# Mutational analysis of a nanobody against tRNA pseudouridine synthase A

Target, tRNA pseudouridine synthase A from Pseudomonadota: MTRIILGVEYDGSGFSGWQWQASRRTVQQVLERALSKVADQKVSVICAGRTDAGVHAFEQIAHFDVNVERDLHSWMLGGNSNLPDDVRIIWAKEAVADFHARYSAIARFYRYIIVNRPVKSALLRKQATWCYVPLDAERMHQAGQYLIGNHDFSSFRAQGCQSKSPFRVMYFIDVYRNDEKVIIDIAANAFLHHMVRNIAGVLMDIGTGKRPVDWAQHLLEVKNRELGGATAAPDGLYLGAVYYPEQYGIQKHPVFNKLPADAKRFD

Starting nanobody, numbered sequentially rather than by an antibody scheme: EVQLVESGGGLVQPGGSLTLSCAASGFTFSKYDMAWYRQAPGKKRELVAYIESYGTKEYMKSVKGRFTISRDNAKNSVYLQMNSLRAEDTAVYYCAADDGDGIFDYWGQGTLVTVSS

In silico complex, binder last:
Amino acid sequence: MTRIILGVEYDGSGFSGWQWQASRRTVQQVLERALSKVADQKVSVICAGRTDAGVHAFEQIAHFDVNVERDLHSWMLGGNSNLPDDVRIIWAKEAVADFHARYSAIARFYRYIIVNRPVKSALLRKQATWCYVPLDAERMHQAGQYLIGNHDFSSFRAQGCQSKSPFRVMYFIDVYRNDEKVIIDIAANAFLHHMVRNIAGVLMDIGTGKRPVDWAQHLLEVKNRELGGATAAPDGLYLGAVYYPEQYGIQKHPVFNKLPADAKRFD
Amino acid sequence: EVQLVESGGGLVQPGGSLTLSCAASGFTFSKYDMAWYRQAPGKKRELVAYIESYGTKEYMKSVKGRFTISRDNAKNSVYLQMNSLRAEDTAVYYCAADDGDGIFDYWGQGTLVTVSS
Repeated sequence: MTRIILGVEYDGSGFSGWQWQASRRTVQQVLERALSKVADQKVSVICAGRTDAGVHAFEQIAHFDVNVERDLHSWMLGGNSNLPDDVRIIWAKEAVADFHARYSAIARFYRYIIVNRPVKSALLRKQATWCYVPLDAERMHQAGQYLIGNHDFSSFRAQGCQSKSPFRVMYFIDVYRNDEKVIIDIAANAFLHHMVRNIAGVLMDIGTGKRPVDWAQHLLEVKNRELGGATAAPDGLYLGAVYYPEQYGIQKHPVFNKLPADAKRFD
Repeated sequence: EVQLVESGGGLVQPGGSLTLSCAASGFTFSKYDMAWYRQAPGKKRELVAYIESYGTKEYMKSVKGRFTISRDNAKNSVYLQMNSLRAEDTAVYYCAADDGDGIFDYWGQGTLVTVSS
């Protein structure tokens, strides 16, 4: 039995999310089908972070176990030849020791991309979120700093979620403008359902001037999702990278150079 | 109030079998991934078996073929069938729940399994 690790890129706009669902097109479904053809046996895949419908990934990390021998090139080439155009295996590696794509991860990094101009983008209509109201990226950045650290993020989880203490450790939030785009870069140990999109929505309300800069702190204190406003569209959200302990041999994305040295102590 | 309550631990001879049960309440069980962890004295807690809400199962290498994880969503319960038990399987076994984000938010108190002649 050999465990294989994959880096996976996908355009989520044509998918009902990552997770397998009966009668739905999902990333897990197409990936498992492709890998099962290469393996000539049923393959089940586990990812580092499930993504919602319409959400993209630059580099999702996934693993699967097989009892057949294939070289790593066969997994990548054979997998890609059986995948639709909107999903690509970008690398494959044999796992060492007790690697787990989901539970070995230290941090997940997401990027949220906003096209901030009076007119929608034709070219990025499914790959960025449009906002026609001018955004103050510096104000959004300042607001995001309130969310750093170990907090109860109940105000930022999906509506109707469980009531018990959903603590997460937020490592960094950076908001900056690049011409017509406003970018939110965000990393945590893990994210609650809809959490990044709910944070993006709150930061956009702050960026338009609808809410004060300290509104994010208020939301942490009240623990009330209904006060958090609308969930931002999935079109702009990308799973950017996942960070693992060095022993697993998965290259650290440079964005994680911003993590605190003792990140594990916050949990 | 979320509760995870393990049962079924005990003393068993090498080569024997035990079934662990975990009864869950206070959350929508069918939406959660469930796991069994164990911790032997002086050792770090380790993942033994895992079952996703949609049925994908996974086992640590040393127990694959001997242990079986299953779930019953109607009874809000997860089970660990342990066969061909060995002395190294001696540990406190914990039930844990994750809503899919990679953090186990809920843990049981544990049930002791001792494998000894």

Nothing here is measured in a laboratory: structures and effects alike are computed predictions.

## Charged contacts of CDR1 and CDR2

Trial 1 makes p.Asp33Lys in CDR1, where the aspartate forms salt bridges with target Arg50 and Arg102. Computed binding is weaker than for the starting design, which remains the running best. The variant cannot be placed reliably on the target, but repulsion between lysine and the two arginines is a likely cause.

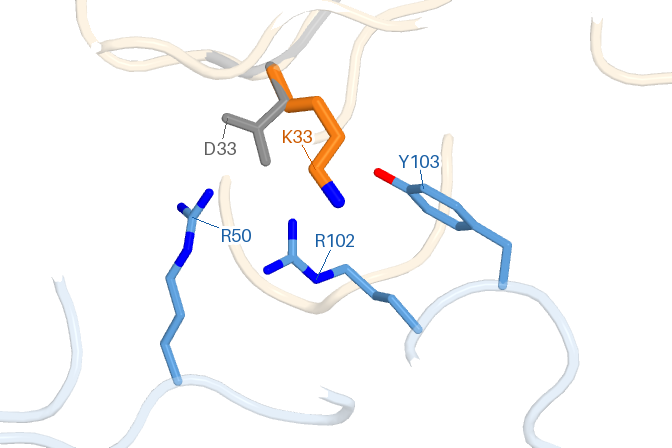
The p.Asp33Lys variant is laid onto the earlier pose, with the old side chain gray, the new one orange and target Arg50, Arg102 and Tyr103 blue. Each close-up shows one of several predicted models, with close polar atoms joined by dashes; the text counts only contacts that most of the models share.

Trial 2 makes p.Glu58Tyr + p.Tyr106Asn. In CDR2, Glu58 forms a salt bridge with target Arg3, hydrogen-bonds to His63 and His100, rests on Ile46 and lies near the like-charged Asp65. In CDR3, Tyr106 leans on target Lys164. The pair is predicted to be unfavorable for binding. No dependable complex emerges, and neither mutation can be blamed individually.

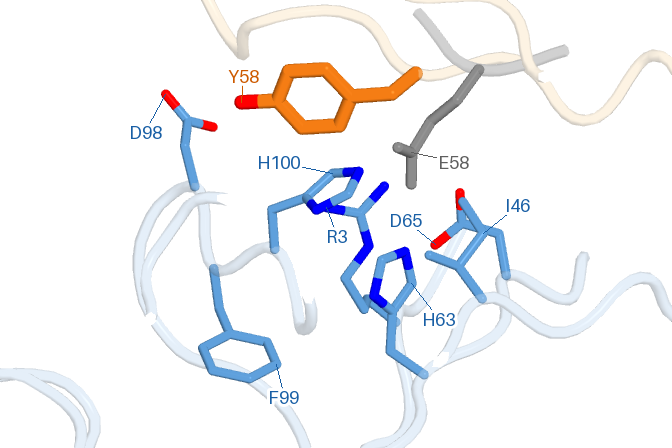
Target Arg3, Ile46, His63, Asp65 and His100 are shown around p.Glu58Tyr.

## CDR3 and the neighboring CDR2 surface

Trial 3 makes p.Ile103Leu in CDR3, where isoleucine sits against target Arg168 and Ala190. On its own, the mutation appears to disfavor modelled binding. Leucine's contacts are uncertain, but since size and hydrophobicity hardly change, the position of the branch probably matters.

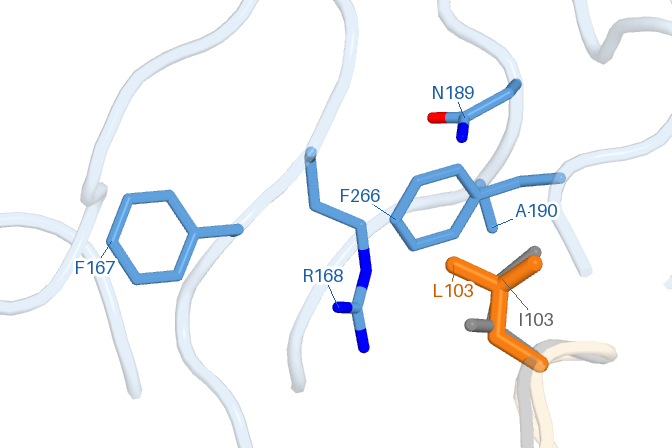
The p.Ile103Leu site is shown with target Arg168, Ala190 and Phe266.

Trial 4 makes p.Asp98Met at a CDR3 residue that both touches and hydrogen-bonds to target Tyr103. The predicted outcome is a loss of binding. The new arrangement is unresolved, though methionine would be a poor substitute for a carboxylate as a hydrogen-bond acceptor.

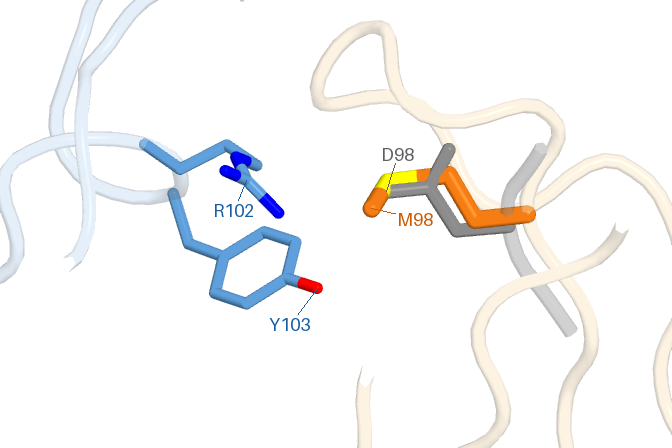
Target Arg102 and Tyr103 appear beside the binder's p.Asp98Met.

Trial 5 makes p.Asp101Trp in CDR3, where aspartate pairs with target Arg168 and contacts Ala190 and Phe191. Binding is computed to weaken, and no reliable placement is found. The lost charge pair, the bulk of the indole ring or both may be responsible.

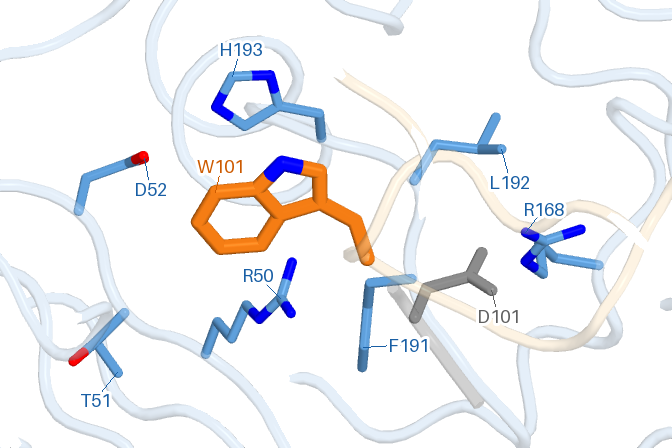
The p.Asp101Trp site is drawn with target Arg168, Phe191, Leu192 and His193.

Trial 6 makes p.Thr56Tyr in CDR2, where threonine lies against target Ile46. The mutation is modelled as unfavorable for binding. Without a trustworthy structure, crowding by the larger ring is only a possible explanation.

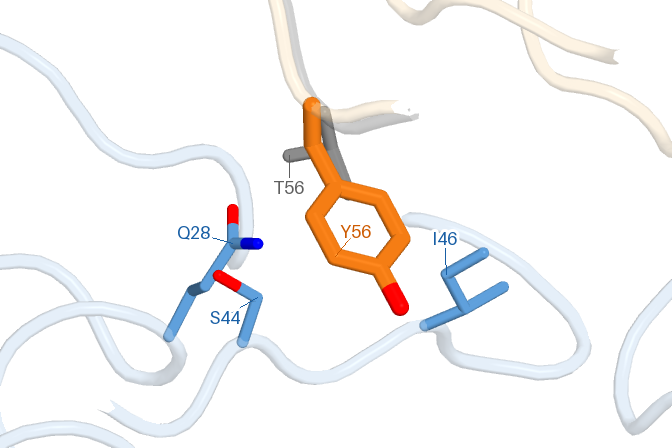
Target Gln28, Ser44 and Ile46 are shown near p.Thr56Tyr.

Trial 7 makes p.Phe27Ser + p.Gly102Ile. Phe27 in CDR1 only grazes target Gln162, while Gly102 in CDR3 brushes target Arg102, Tyr103 and Arg108. Taken together, the mutations appear to disfavor predicted binding. Their new contacts are undetermined and their effects cannot be separated.

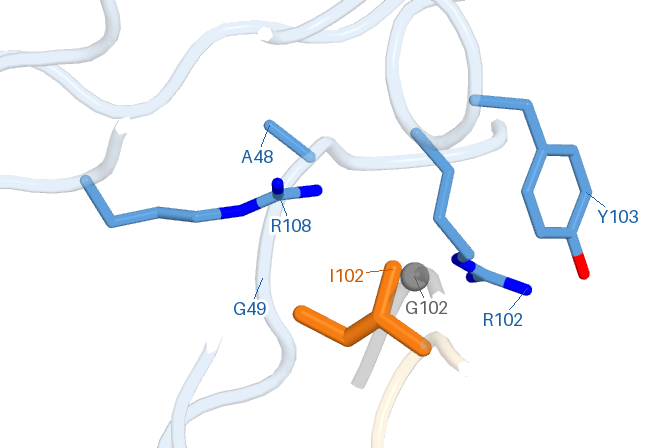
The p.Gly102Ile site is shown with target Arg102, Tyr103 and Arg108.

Trial 8 makes p.Gly102Gln alone, at the same lightly contacting glycine. The computed outcome is a loss of binding, so the starting design is still the running best. The complex is again uncertain, but both trials fit the idea that this position has little room or needs glycine's backbone flexibility.

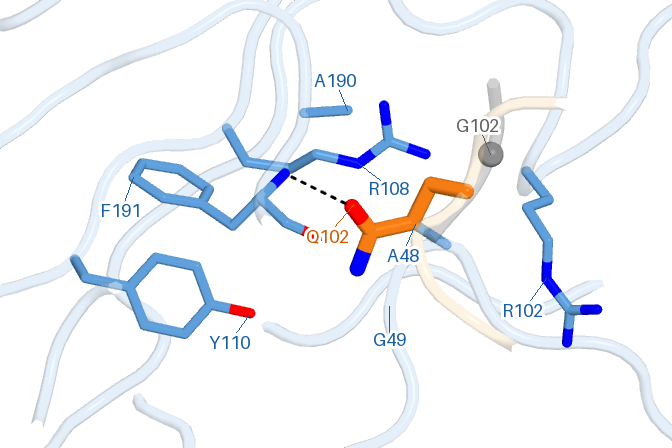
Target Arg102, Arg108, Tyr110 and Phe191 are drawn around p.Gly102Gln.

## CDR2 opposite target Arg3 and Gln19

Trial 9 makes p.Glu58Ser, replacing the glutamate that engages target Arg3, Ile46, His63 and His100 close to Asp65. Computed binding is tighter, and this variant becomes the running best. Ser58 hydrogen-bonds to target Arg3 and His63. Binder Leu47 now meets target His100, and the backbones of binder Tyr59 and Lys61 hydrogen-bond to target Arg3 and Asp98, respectively. Binder Asp101 loses contact with target Ala190. A short, neutral side chain probably relieves repulsion from target Asp65 and lets the backbone approach. The bulkier tyrosine of trial 2 may not allow that approach.

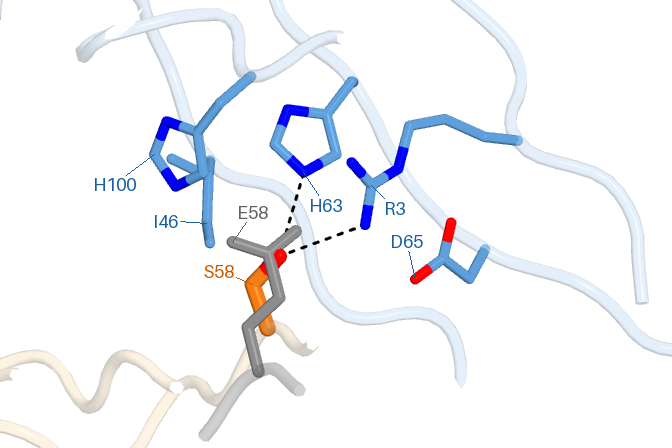
The p.Glu58Ser site is shown with target Arg3, His63, Asp65 and His100.

Trial 10 makes p.Tyr54Ser in CDR2, where tyrosine rests on target Gln19. The mutation is predicted to be favorable for binding and joins Ser58 in the running best. Serine scarcely reaches Gln19, so the contacts do not explain the gain.

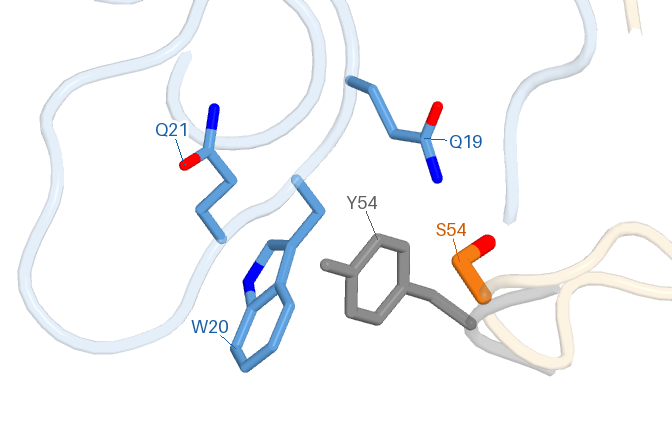
Target Gln19, Trp20 and Gln21 appear beside p.Tyr54Ser.

## Loops facing the target's arginines and polar residues

Trial 11 makes p.Asp33Gly + p.Asp105Asn. Asp33 forms salt bridges with target Arg50 and Arg102, as does CDR3 Asp105 with target Arg168. As a pair, the mutations appear to disfavor modelled binding strongly and are not kept. No credible complex is obtained. Removing two negative charges from opposite a basic surface is a plausible cause, though the share of each is unknown.

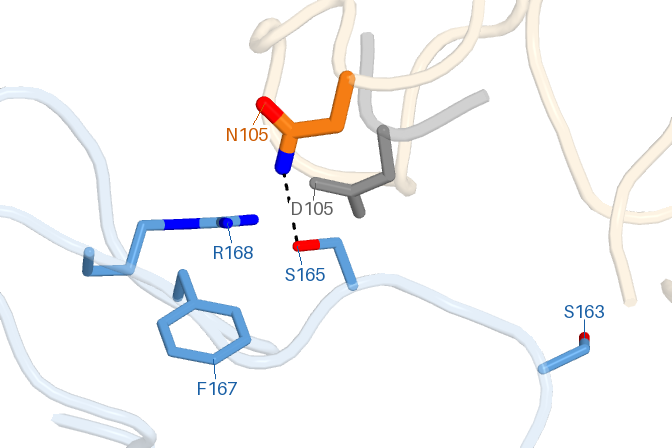
The p.Asp105Asn site is drawn with target Ser163, Ser165 and Arg168.

Trial 12 makes p.Asp101Arg, where aspartate currently pairs with target Arg168 and touches Phe191. The predicted outcome is a large loss of binding, and the running best stands. The variant's placement is unreliable, but a long cationic side chain would probably repel Arg168.

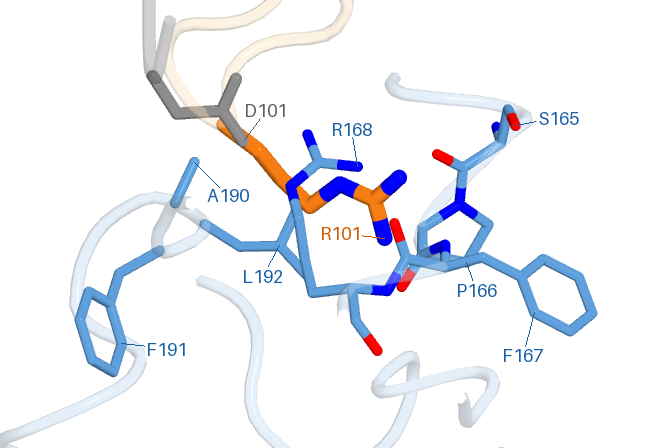
The p.Asp101Arg variant is laid onto the earlier pose beside target Arg168, Phe191 and Leu192.

Trial 13 makes p.Ser54Gln, at the serine in marginal contact with target Gln19. Computed binding is essentially unaltered, so Ser54 stays. Glutamine restores packing against Gln19, which suggests that this contact contributes little. Across the three residues tried, a polar, nonaromatic side chain seems preferable to a rigid ring.

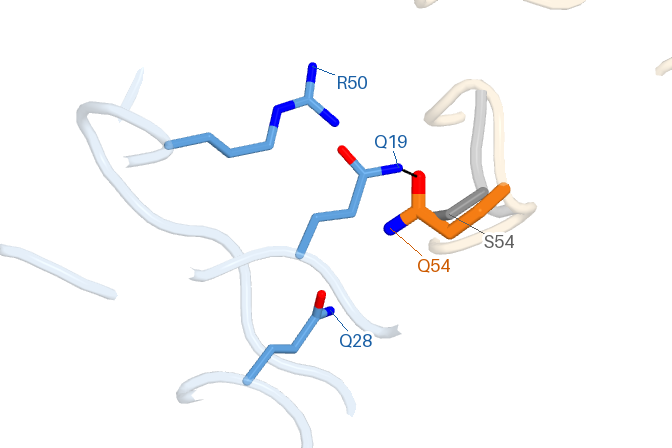
Target Gln19, Gln28 and Arg50 are shown near p.Ser54Gln.

Trial 14 makes p.Ser53Asn + p.Asp101Thr. In the running best, CDR2 Ser53 only skims target Gln19, while Asp101 keeps its salt bridge to target Arg168 and its contact with Phe191. The pair is predicted to be favorable for binding, and both mutations are carried forward. Asn53 hydrogen-bonds to Gln19, and Thr101 hydrogen-bonds to Arg168 while nestling against target Phe191 and Leu192. New hydrogen bonds also link the backbone of binder Asp99 to target His193, and binder Asp105 to target Ser165. Threonine's hydroxyl and methyl groups may suit this partly polar, partly hydrophobic site, but neither mutation can be credited alone.

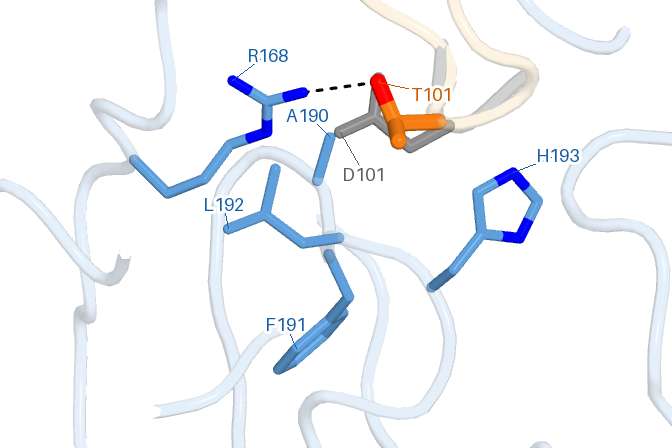
The p.Asp101Thr site is shown with target Arg168, Phe191, Leu192 and His193.

Trial 15 makes p.Asp105Glu, where aspartate forms a salt bridge with target Arg168 and both touches and hydrogen-bonds to Ser165. On its own, the mutation appears neutral for predicted binding and is not adopted. Glutamate still touches Ser165 but hydrogen-bonds to target Ser163 instead. The salt bridge disappears, as do the hydrogen bonds between binder Thr28 and target Gln162. The contacts do not explain why these losses cost so little.

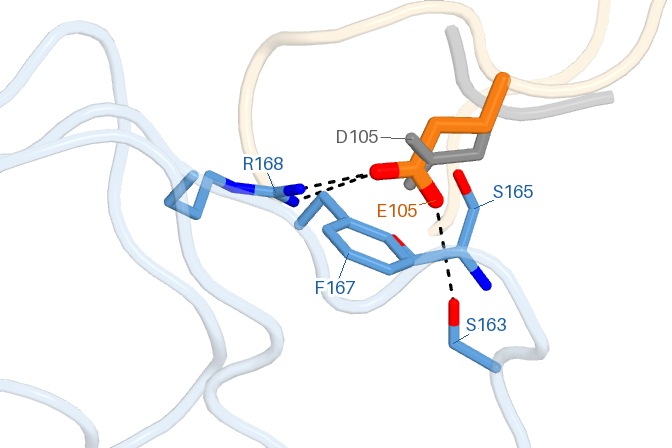
Target Ser163, Ser165 and Arg168 are drawn around p.Asp105Glu.

Trial 16 makes p.Asp33Tyr + p.Asn53Tyr. Asp33 pairs with target Arg50 and Arg102, and Asn53 hydrogen-bonds to target Gln19. The modelled outcome is a large loss of binding, and neither mutation is kept. The bound geometry is uncertain, leaving lost charge pairing and added bulk at either site as possible causes.

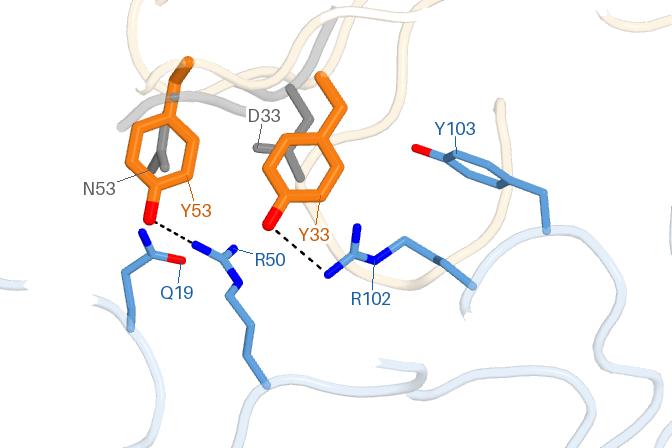
The sites of p.Asp33Tyr + p.Asn53Tyr are shown with target Gln19, Arg50, Arg102 and Tyr103.

Trial 17 makes p.Thr101Ile, where threonine hydrogen-bonds to target Arg168 and lies against Phe191 and Leu192. Computed binding is far weaker, so Thr101 stays. Isoleucine touches all three residues but cannot form the hydrogen bond. Binder Asp105 trades its contacts with target Ser165 for packing against Lys164, binder Asp99 gains a hydrogen bond to target Ser163, and binder Thr28 loses its backbone bond to target Gln162. Because threonine and isoleucine are both beta-branched, the hydroxyl is probably important, although the extra bulk may also matter.

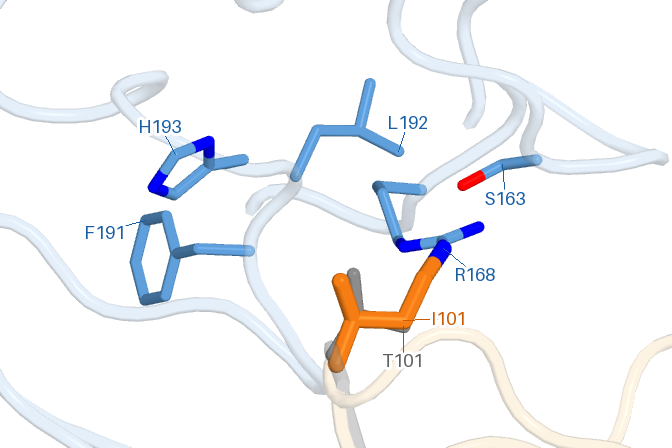
Target Arg168, Phe191 and Leu192 appear beside p.Thr101Ile.

## The whole interface

The overall best design, from trial 14, carries p.Ser53Asn + p.Tyr54Ser + p.Glu58Ser + p.Asp101Thr. Its predicted binding is far better than that of the starting design, and its interface is modelled with moderate confidence.

Final nanobody: EVQLVESGGGLVQPGGSLTLSCAASGFTFSKYDMAWYRQAPGKKRELVAYIENSGTKSYMKSVKGRFTISRDNAKNSVYLQMNSLRAEDTAVYYCAADDGTGIFDYWGQGTLVTVSS

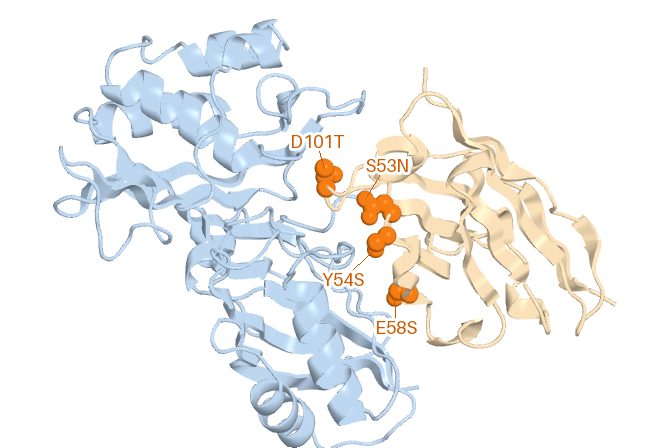
The final complex shows the target in pale blue and the binder in pale orange, with side chains that differ from the start as orange spheres.

The predictions favor acidic binder residues opposite target Arg50 and Arg102, supplied by Asp33 and the untested Glu52. In CDR2, they favor compact polar side chains: Ser58 near target Arg3 and Asp65, Thr56 against target Ile46, and serine or glutamine at position 54. Asn53, facing target Gln19, is supported only in combination with Thr101.

In CDR3, they favor Asp98 against target Tyr103, glycine at 102, isoleucine's particular shape at 103, and a small residue at 101 that can accept a hydrogen bond from target Arg168. Position 105 tolerates either acidic residue. The features to avoid are positive charge at 33 or 101, aromatic bulk at 54, 56 or 101, a purely hydrophobic side chain at 101, and a long acidic side chain at 58.